Researcher: How does a small helical binder grip a site where hydrophobic side chains sit among exposed backbone groups, serines and charged residues? The target is the beta subunit of a bacterial C-deglycosylation enzyme.

Its sequence is: MLEKPCIQSRGFKNVEREGEIVGFQVNIRSLYYRGLWLSQLRPATVTVNGETYLVEQITWTINGVTYTQSEMAELGDVHWGLLEPATLTVAKEGGLESGSHEIEVNYTYSCSYFPPVADTVLGGTHKRTLILV

The starting minibinder, 94 residues long, is: QSLKEAARDPELRMQLIDALGELVEEGDFADAARLLDALETVTFTEGDARAFARSAAGYYRRATPELKRRVRGLLADAKRDFPSVRPDVARALQ

In silico complex, binder last:
Amino acid sequence: MLEKPCIQSRGFKNVEREGEIVGFQVNIRSLYYRGLWLSQLRPATVTVNGETYLVEQITWTINGVTYTQSEMAELGDVHWGLLEPATLTVAKEGGLESGSHEIEVNYTYSCSYFPPVADTVLGGTHKRTLILV
Amino acid sequence: QSLKEAARDPELRMQLIDALGELVEEGDFADAARLLDALETVTFTEGDARAFARSAAGYYRRATPELKRRVRGLLADAKRDFPSVRPDVARALQ
């Protein structure tokens, strides 16, 4: 069950590959009731305790399929719905330490039915303190 | 210890309660035990107790005997301290 805020507390953990911690993940939900086609999304950023990770360090996993943010920009026929969490995986050698972390996720999206200036202000920054176990 | 410090914060405590169920479902019993170490150091509010009991209903039967014993201890505290939570505790222990 999805929590009300964008940033989900469930699923916040380090990511291992071949026995090594290669990064961490955080789940988010779309707050746009109509959902979003992936090409509508501008590249997201993730900030942890004031340190911002590059858009190239972040992949999205939606319904079991993983995308780079550059791939998403070309996907006008893949939908991210209101009830479908996305997992943002951030590449970081060694991941995060156990404990509390201030997480910020920024994403914005364009909407073809709004004037260009209105499209550029949709979405924004979400903040939440999360515990890594 | 950082988990015990986190358990003192009401919002982070709620996150630990939720994470405990996920760890048990994934079979991460050592980490589940570490979470219980932290949760056992704090006094639950009524909201914490309700969330704990409702979460336990989903995972209790899959927990190891040792984790079941520790979860039962916290459920007994919840039932004792908050009569409104008793139906949730009963459901978790069915």

Modeller: At the start, binder L3, A6, L12, L16 and L35 lie against the target's closing stretch, T129 to V133. Binder Q15 hydrogen-bonds to that stretch's backbone, while binder E11 and D18 form salt bridges with target R128 and R10. All structures and outcomes here are predictions, with no measured affinities behind them. Each candidate is compared with the template, the best design so far.

Researcher: What does L23→K do in the binder's second helix?

Modeller: Predicted binding is much stronger. The leucine only grazes target V133, whereas the lysine rests against it. Binder D31 also reaches V133, and target I131 gains contact with binder L12 while losing it with Q15. V133 ends the chain shown, so a long, positive side chain may suit both the valine and its terminal carboxylate. This candidate becomes the template.

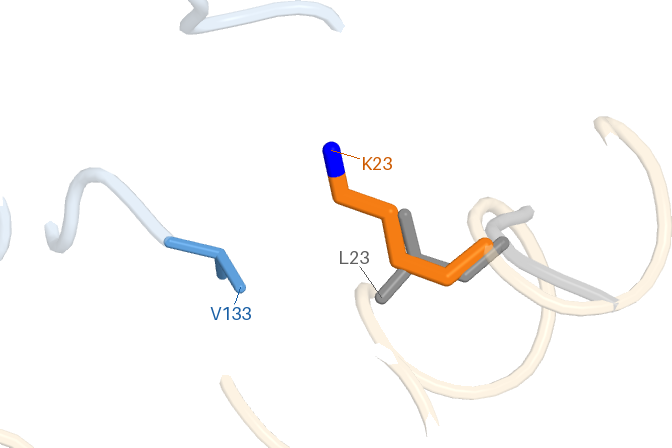
L23→K beside target V133, with the old side chain in gray, the new one in orange and the target in blue. These views use one predicted model apiece and draw its polar contacts as dashes; only those that persist from model to model count as bonds in the text.

Researcher: And L3→S together with L16→W?

Modeller: That pair underperforms badly in silico. In the template, L3 in the first helix brushes target S98, I131 and L132, and L16 in the second sits against I131. The candidate has no reliable placement on the target. Serine may remove useful hydrophobic surface, or tryptophan may crowd I131, but their effects can't be separated.

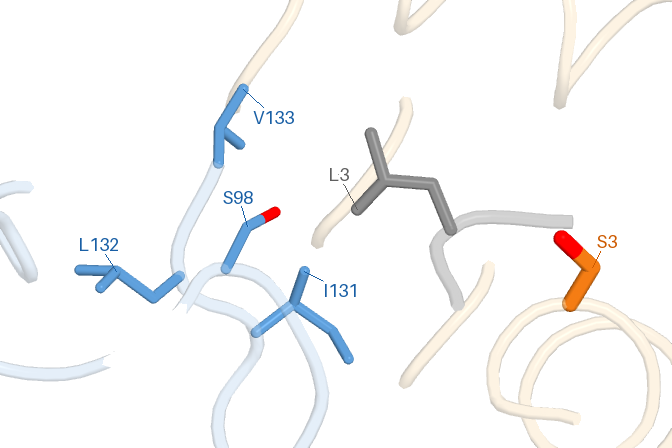
L3→S, overlaid on the template's pose, near target S98, I131, L132 and V133.

Researcher: How about Q15→R with A63→L?

Modeller: It ranks worse. Binder Q15, in the second helix, touches target S9 and L130 and hydrogen-bonds to the backbone of T129 and I131. Arginine gives these up and sits near target R128, a like charge. Target R10 swaps its salt bridge from binder D18 to E25, and binder A6 and L12 lose contact with I131 and T129, respectively. Binder position 63, in a loop, makes no lasting contact either way.

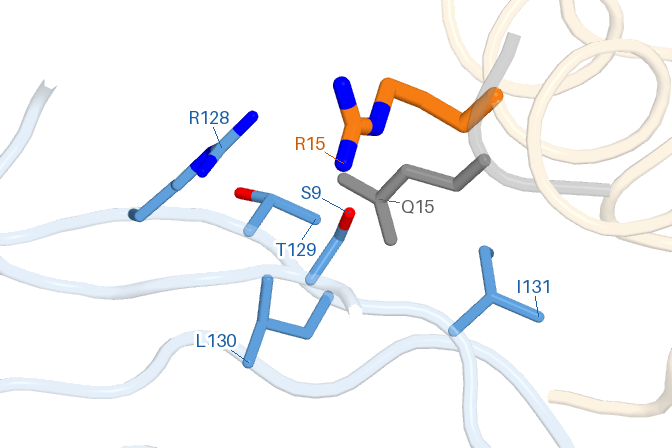
Q15→R among target S9, R128, T129, L130 and I131.

Researcher: What happens when D31→R reverses a charge in the third helix?

Modeller: The ranking is essentially unchanged. Both side chains lie against target V133. Arginine adds a hydrogen bond to that residue's backbone, but binder R34 loses its bond to target S98, so the changes may cancel. The template keeps D31.

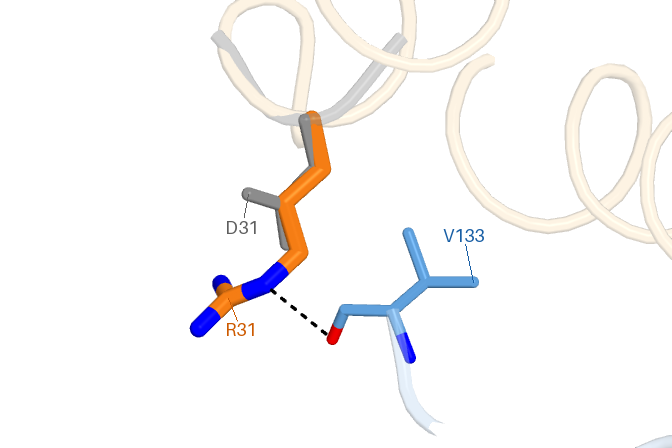
D31→R next to target V133.

Researcher: What about L12→Q and L16→Y, both in the second helix?

Modeller: The modelled interface deteriorates sharply. Binder L12 normally covers target T129 and I131, with L16 also against I131, and after the edits no dependable binding arrangement emerges. Polar groups probably fit poorly around that isoleucine, though either edit could be responsible.

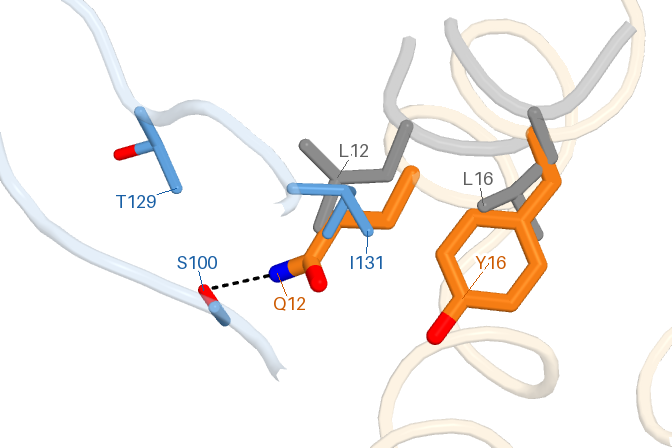
L12→Q and L16→Y with target S100, T129 and I131.

Researcher: How does Q15→R fare by itself?

Modeller: It underperforms in silico. Arginine touches target T129 and keeps the hydrogen bond to its backbone, but loses glutamine's bond to I131 and its contacts with S9 and L130. Again binder A6 leaves I131, and E25 replaces D18 at target R10. So this edit is harmful without A63→L, perhaps because a long, charged side chain sits awkwardly on this strand.

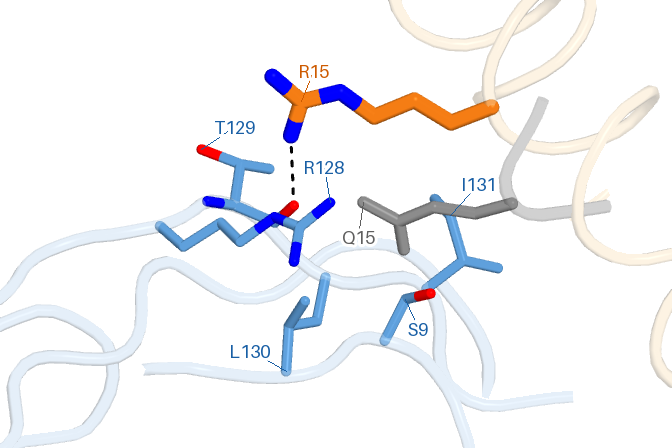
Q15→R as a single edit, beside target S9 and R128 through I131.

Researcher: Suppose the edits are S2→N and E22→F.

Modeller: Predicted binding stays about level. In the binder's opening loop, S2 skims target S98 and G99, while asparagine hydrogen-bonds to the S98 backbone. In the second helix, phenylalanine preserves E22's contact with target R10 but not its bond to the G11 backbone. Binder L3 and Q15 gain contact with target V133 and I131, respectively, and D18 loses its salt bridge. Gains may offset losses, and neither edit is kept.

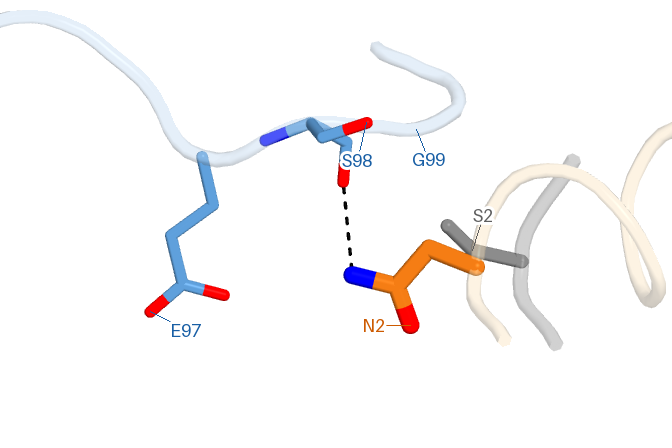
S2→N near target E97, S98 and G99.

Researcher: And if S2→N comes with A19→V?

Modeller: This candidate ranks about the same as the template. Asparagine again bonds to the backbone of target S98. In the second helix, A19 has only glancing contact with target V133, and valine just grazes V133 and S9. Binder Q15 gains contact with target I131, while binder D18 comes near the like charge of target E3. The template stays as it is.

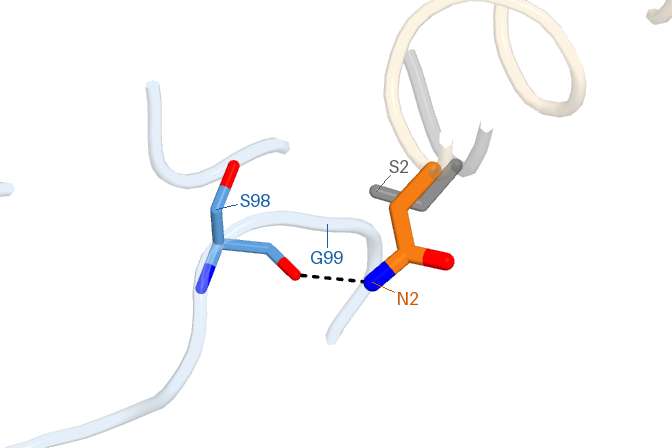
S2→N alongside target S98 and G99.

Researcher: What does L12→R give?

Modeller: It is computed to be strongly unfavorable. Arginine retains leucine's contacts with target T129 and I131 and even adds a hydrogen bond to S100. However, binder A6 loses I131, and binder Q15 shifts its packing from target S9 and L130 to I131. These changes don't readily explain so large a drop, though placing a charge beside an isoleucine may be costly.

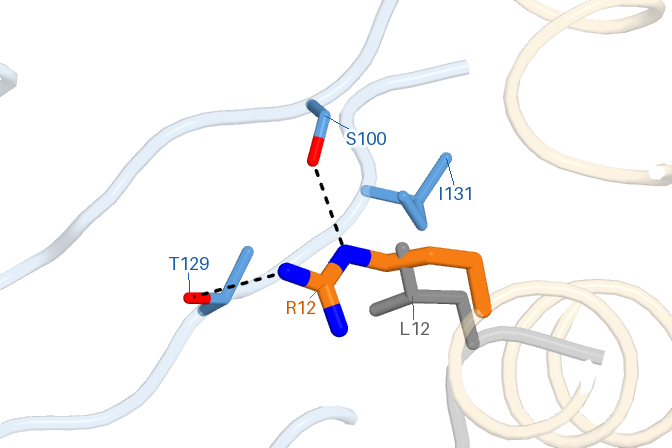
L12→R with target S100, T129 and I131.

Researcher: And an aromatic side chain, Q15→W?

Modeller: Predicted binding is far weaker. Glutamine fits against target S9 and L130 and bonds to the strand's backbone, whereas the tryptophan candidate cannot be placed with confidence. The rigid double ring is plausibly too large for this space.

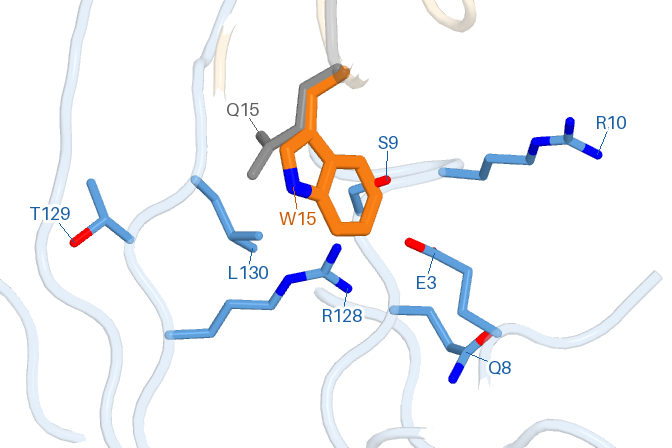
Q15→W, superimposed on the template's pose, with target residues including S9, R10, T129 and L130.

Researcher: How do L3→R and D18→S do together?

Modeller: They rank far worse. The edits replace the leucine that brushes target S98, I131 and L132 and the second-helix aspartate that pairs with target R10, and the resulting complex is too uncertain to read. Other candidates lose that salt bridge at little net cost, which casts suspicion on L3→R without isolating it.

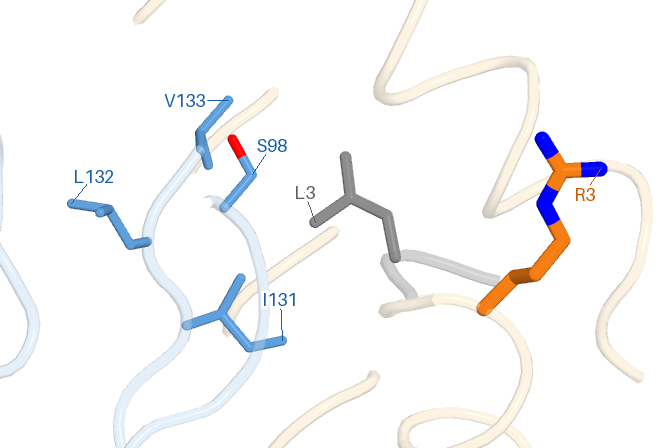
L3→R near target S98, I131, L132 and V133.

Researcher: What of A6→M with D31→S?

Modeller: The modelled interface deteriorates. Methionine, in the first helix, keeps alanine's contact with target I131 and also reaches G99. Serine loses aspartate's steady contact with target V133, and binder R34 no longer bonds to target S98. Since aspartate and arginine both serve at position 31, serine may simply be too short, but methionine could share the blame.

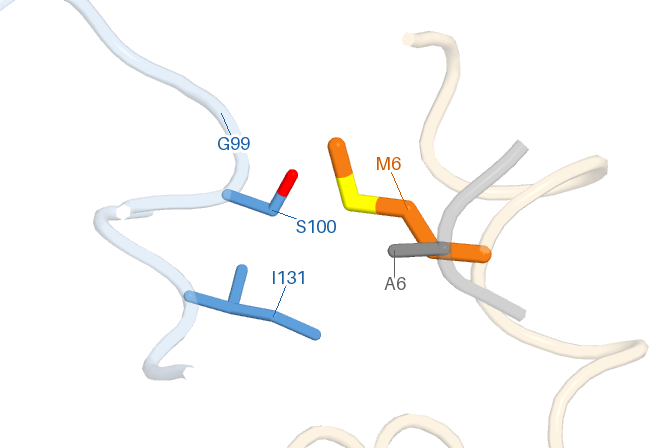
A6→M beside target G99, S100 and I131.

Researcher: And L35→Y, in the third helix?

Modeller: That edit is computed to be highly unfavorable. Leucine lies against target V133, and with tyrosine the binder finds no well-defined position. A longer ring ending in a hydroxyl probably can't occupy the same space beside the valine.

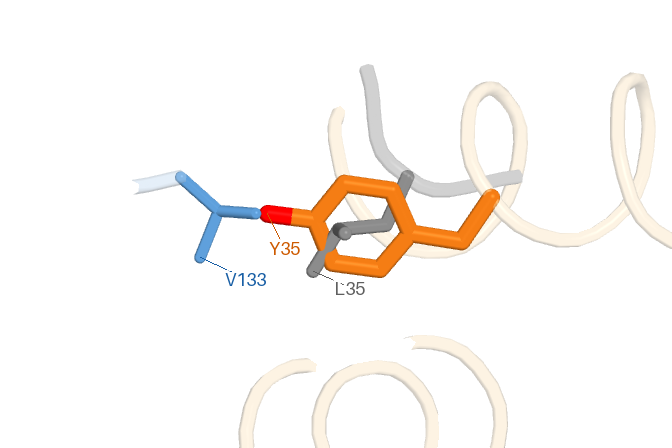
L35→Y next to target V133.

Researcher: What comes of K23→W plus E26→W?

Modeller: The candidate underperforms by a wide margin in silico. In the template's second helix, K23 rests on target V133 and E26 forms a salt bridge with target K13. With both tryptophans, no trustworthy contacts can be assigned. Lost charges or added bulk, at either position, could be the cause.

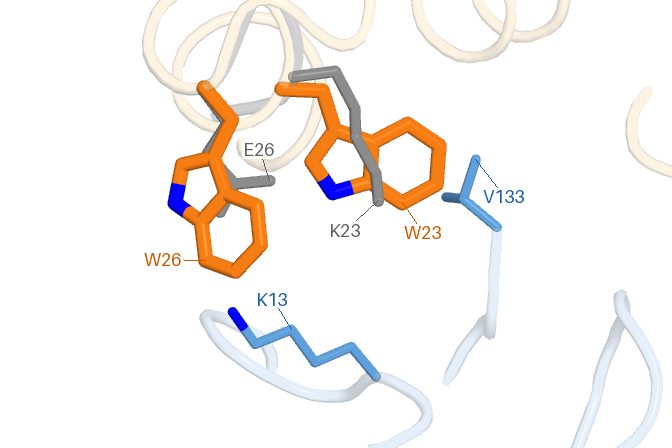
K23→W and E26→W, overlaid on the template's pose, with target K13 and V133.

Researcher: What if L3→G removes that side chain altogether?

Modeller: Predicted binding is much weaker. Although leucine only skims target S98, I131 and L132, the glycine candidate has no convincing docked position. Such light contacts hardly account for this. Leucine may also support the binder's own fold, and glycine may loosen the first helix.

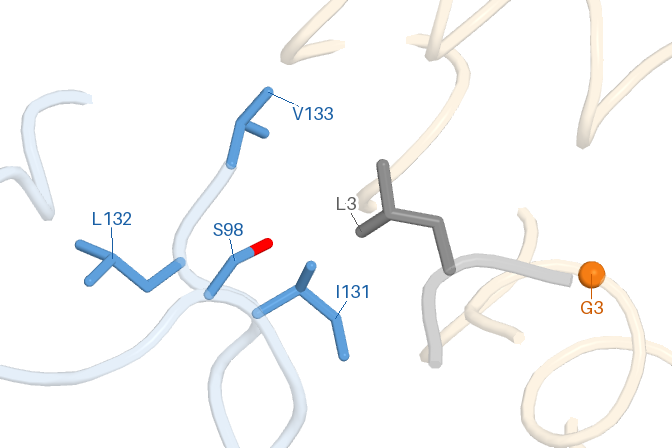
L3→G, laid onto the template's pose, near target S98, I131, L132 and V133.

Researcher: And a negative charge there, L3→E?

Modeller: It ranks far below the template. Leucine's light contacts around target I131 again give way to an uncertain placement. Glutamate is generally comfortable in helices, so this suggests that the position needs hydrophobic character as well.

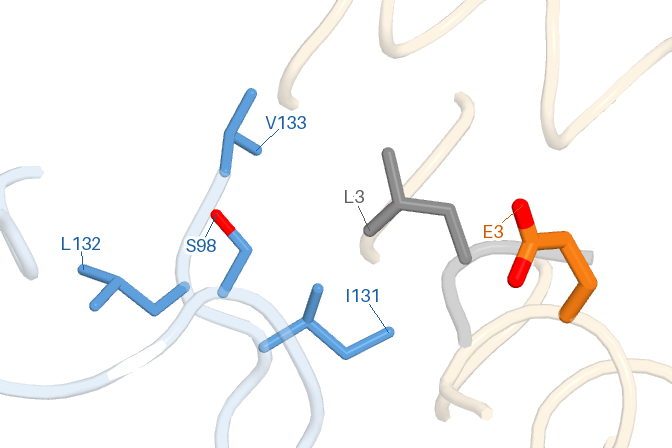
L3→E with target S98 and I131 through V133.

Researcher: How about Q15→L with A19→V?

Modeller: The modelled interface improves greatly, and this candidate becomes the template. Leucine gives up glutamine's backbone hydrogen bonds and its contacts with target S9 and L130, and lies against T129 and I131. Binder position 19 goes from grazing V133 to resting on I131. Nearby, binder L3 gains target V133, E22 bonds to target S9, L12 moves from T129 and I131 to S100, and A6 leaves I131.

The likely benefit is a closer hydrophobic fit around target I131. A19→V makes little difference when paired with S2→N, which points to leucine or the combination, but no candidate isolates Q15→L.

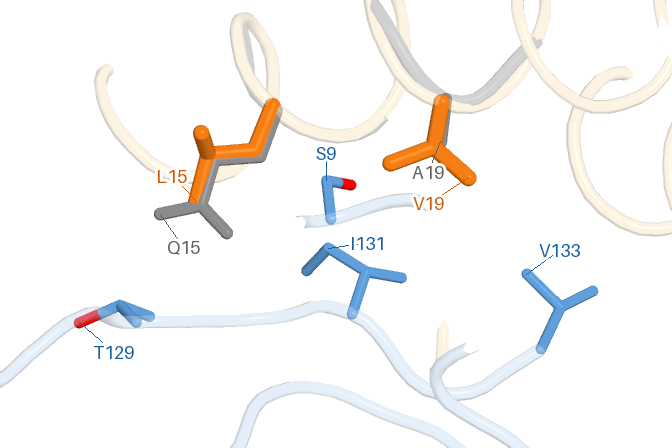
Q15→L and A19→V, with the old binder laid onto the new pose, beside target S9, T129, I131 and V133.

Researcher: Which design ranks best overall?

Modeller: The one carrying Q15→L, A19→V and L23→K. It far outperforms the start in silico, and its interface is predicted with confidence.

Its sequence is: QSLKEAARDPELRMLLIDVLGEKVEEGDFADAARLLDALETVTFTEGDARAFARSAAGYYRRATPELKRRVRGLLADAKRDFPSVRPDVARALQ

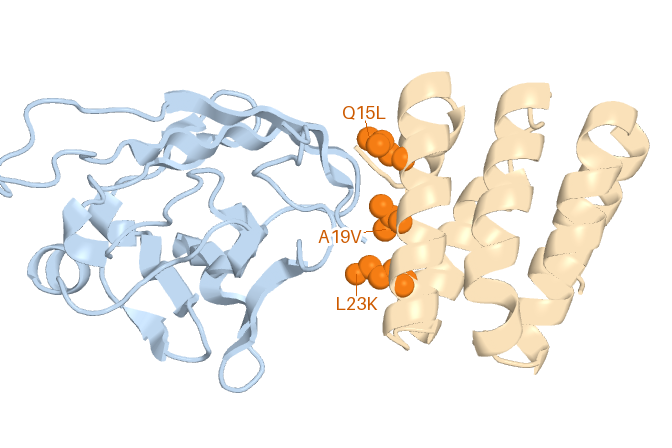
The whole final complex, with the target in pale blue, the binder in pale orange and the side chains that differ from the start as orange spheres.

Researcher: So what does this target want from a binder?

Modeller: The predictions favor medium-sized aliphatic side chains around target I131 and V133. Binder L15, L16 and V19 cover I131, L3 and L35 meet V133, and L12 lies against target S100. Charged residues suit the rim. Binder K23, D31 and R34 flank V133, with R34 bonding to its backbone and to target S98. Binder E25 and E26 pair with target R10, E22 bonds to target S9, and Q1 bonds to target G99 and S100.

They disfavor glycine or glutamate at binder position 3, arginine at 12 or 15, and large rings at 15 or 35. Aromatics at 16, or at 23 and 26, also look risky, though they appear only in paired edits. Added hydrogen bonds bring no clear predicted gain at positions 2, 12 or 31, so a snug nonpolar fit appears to matter more at this site.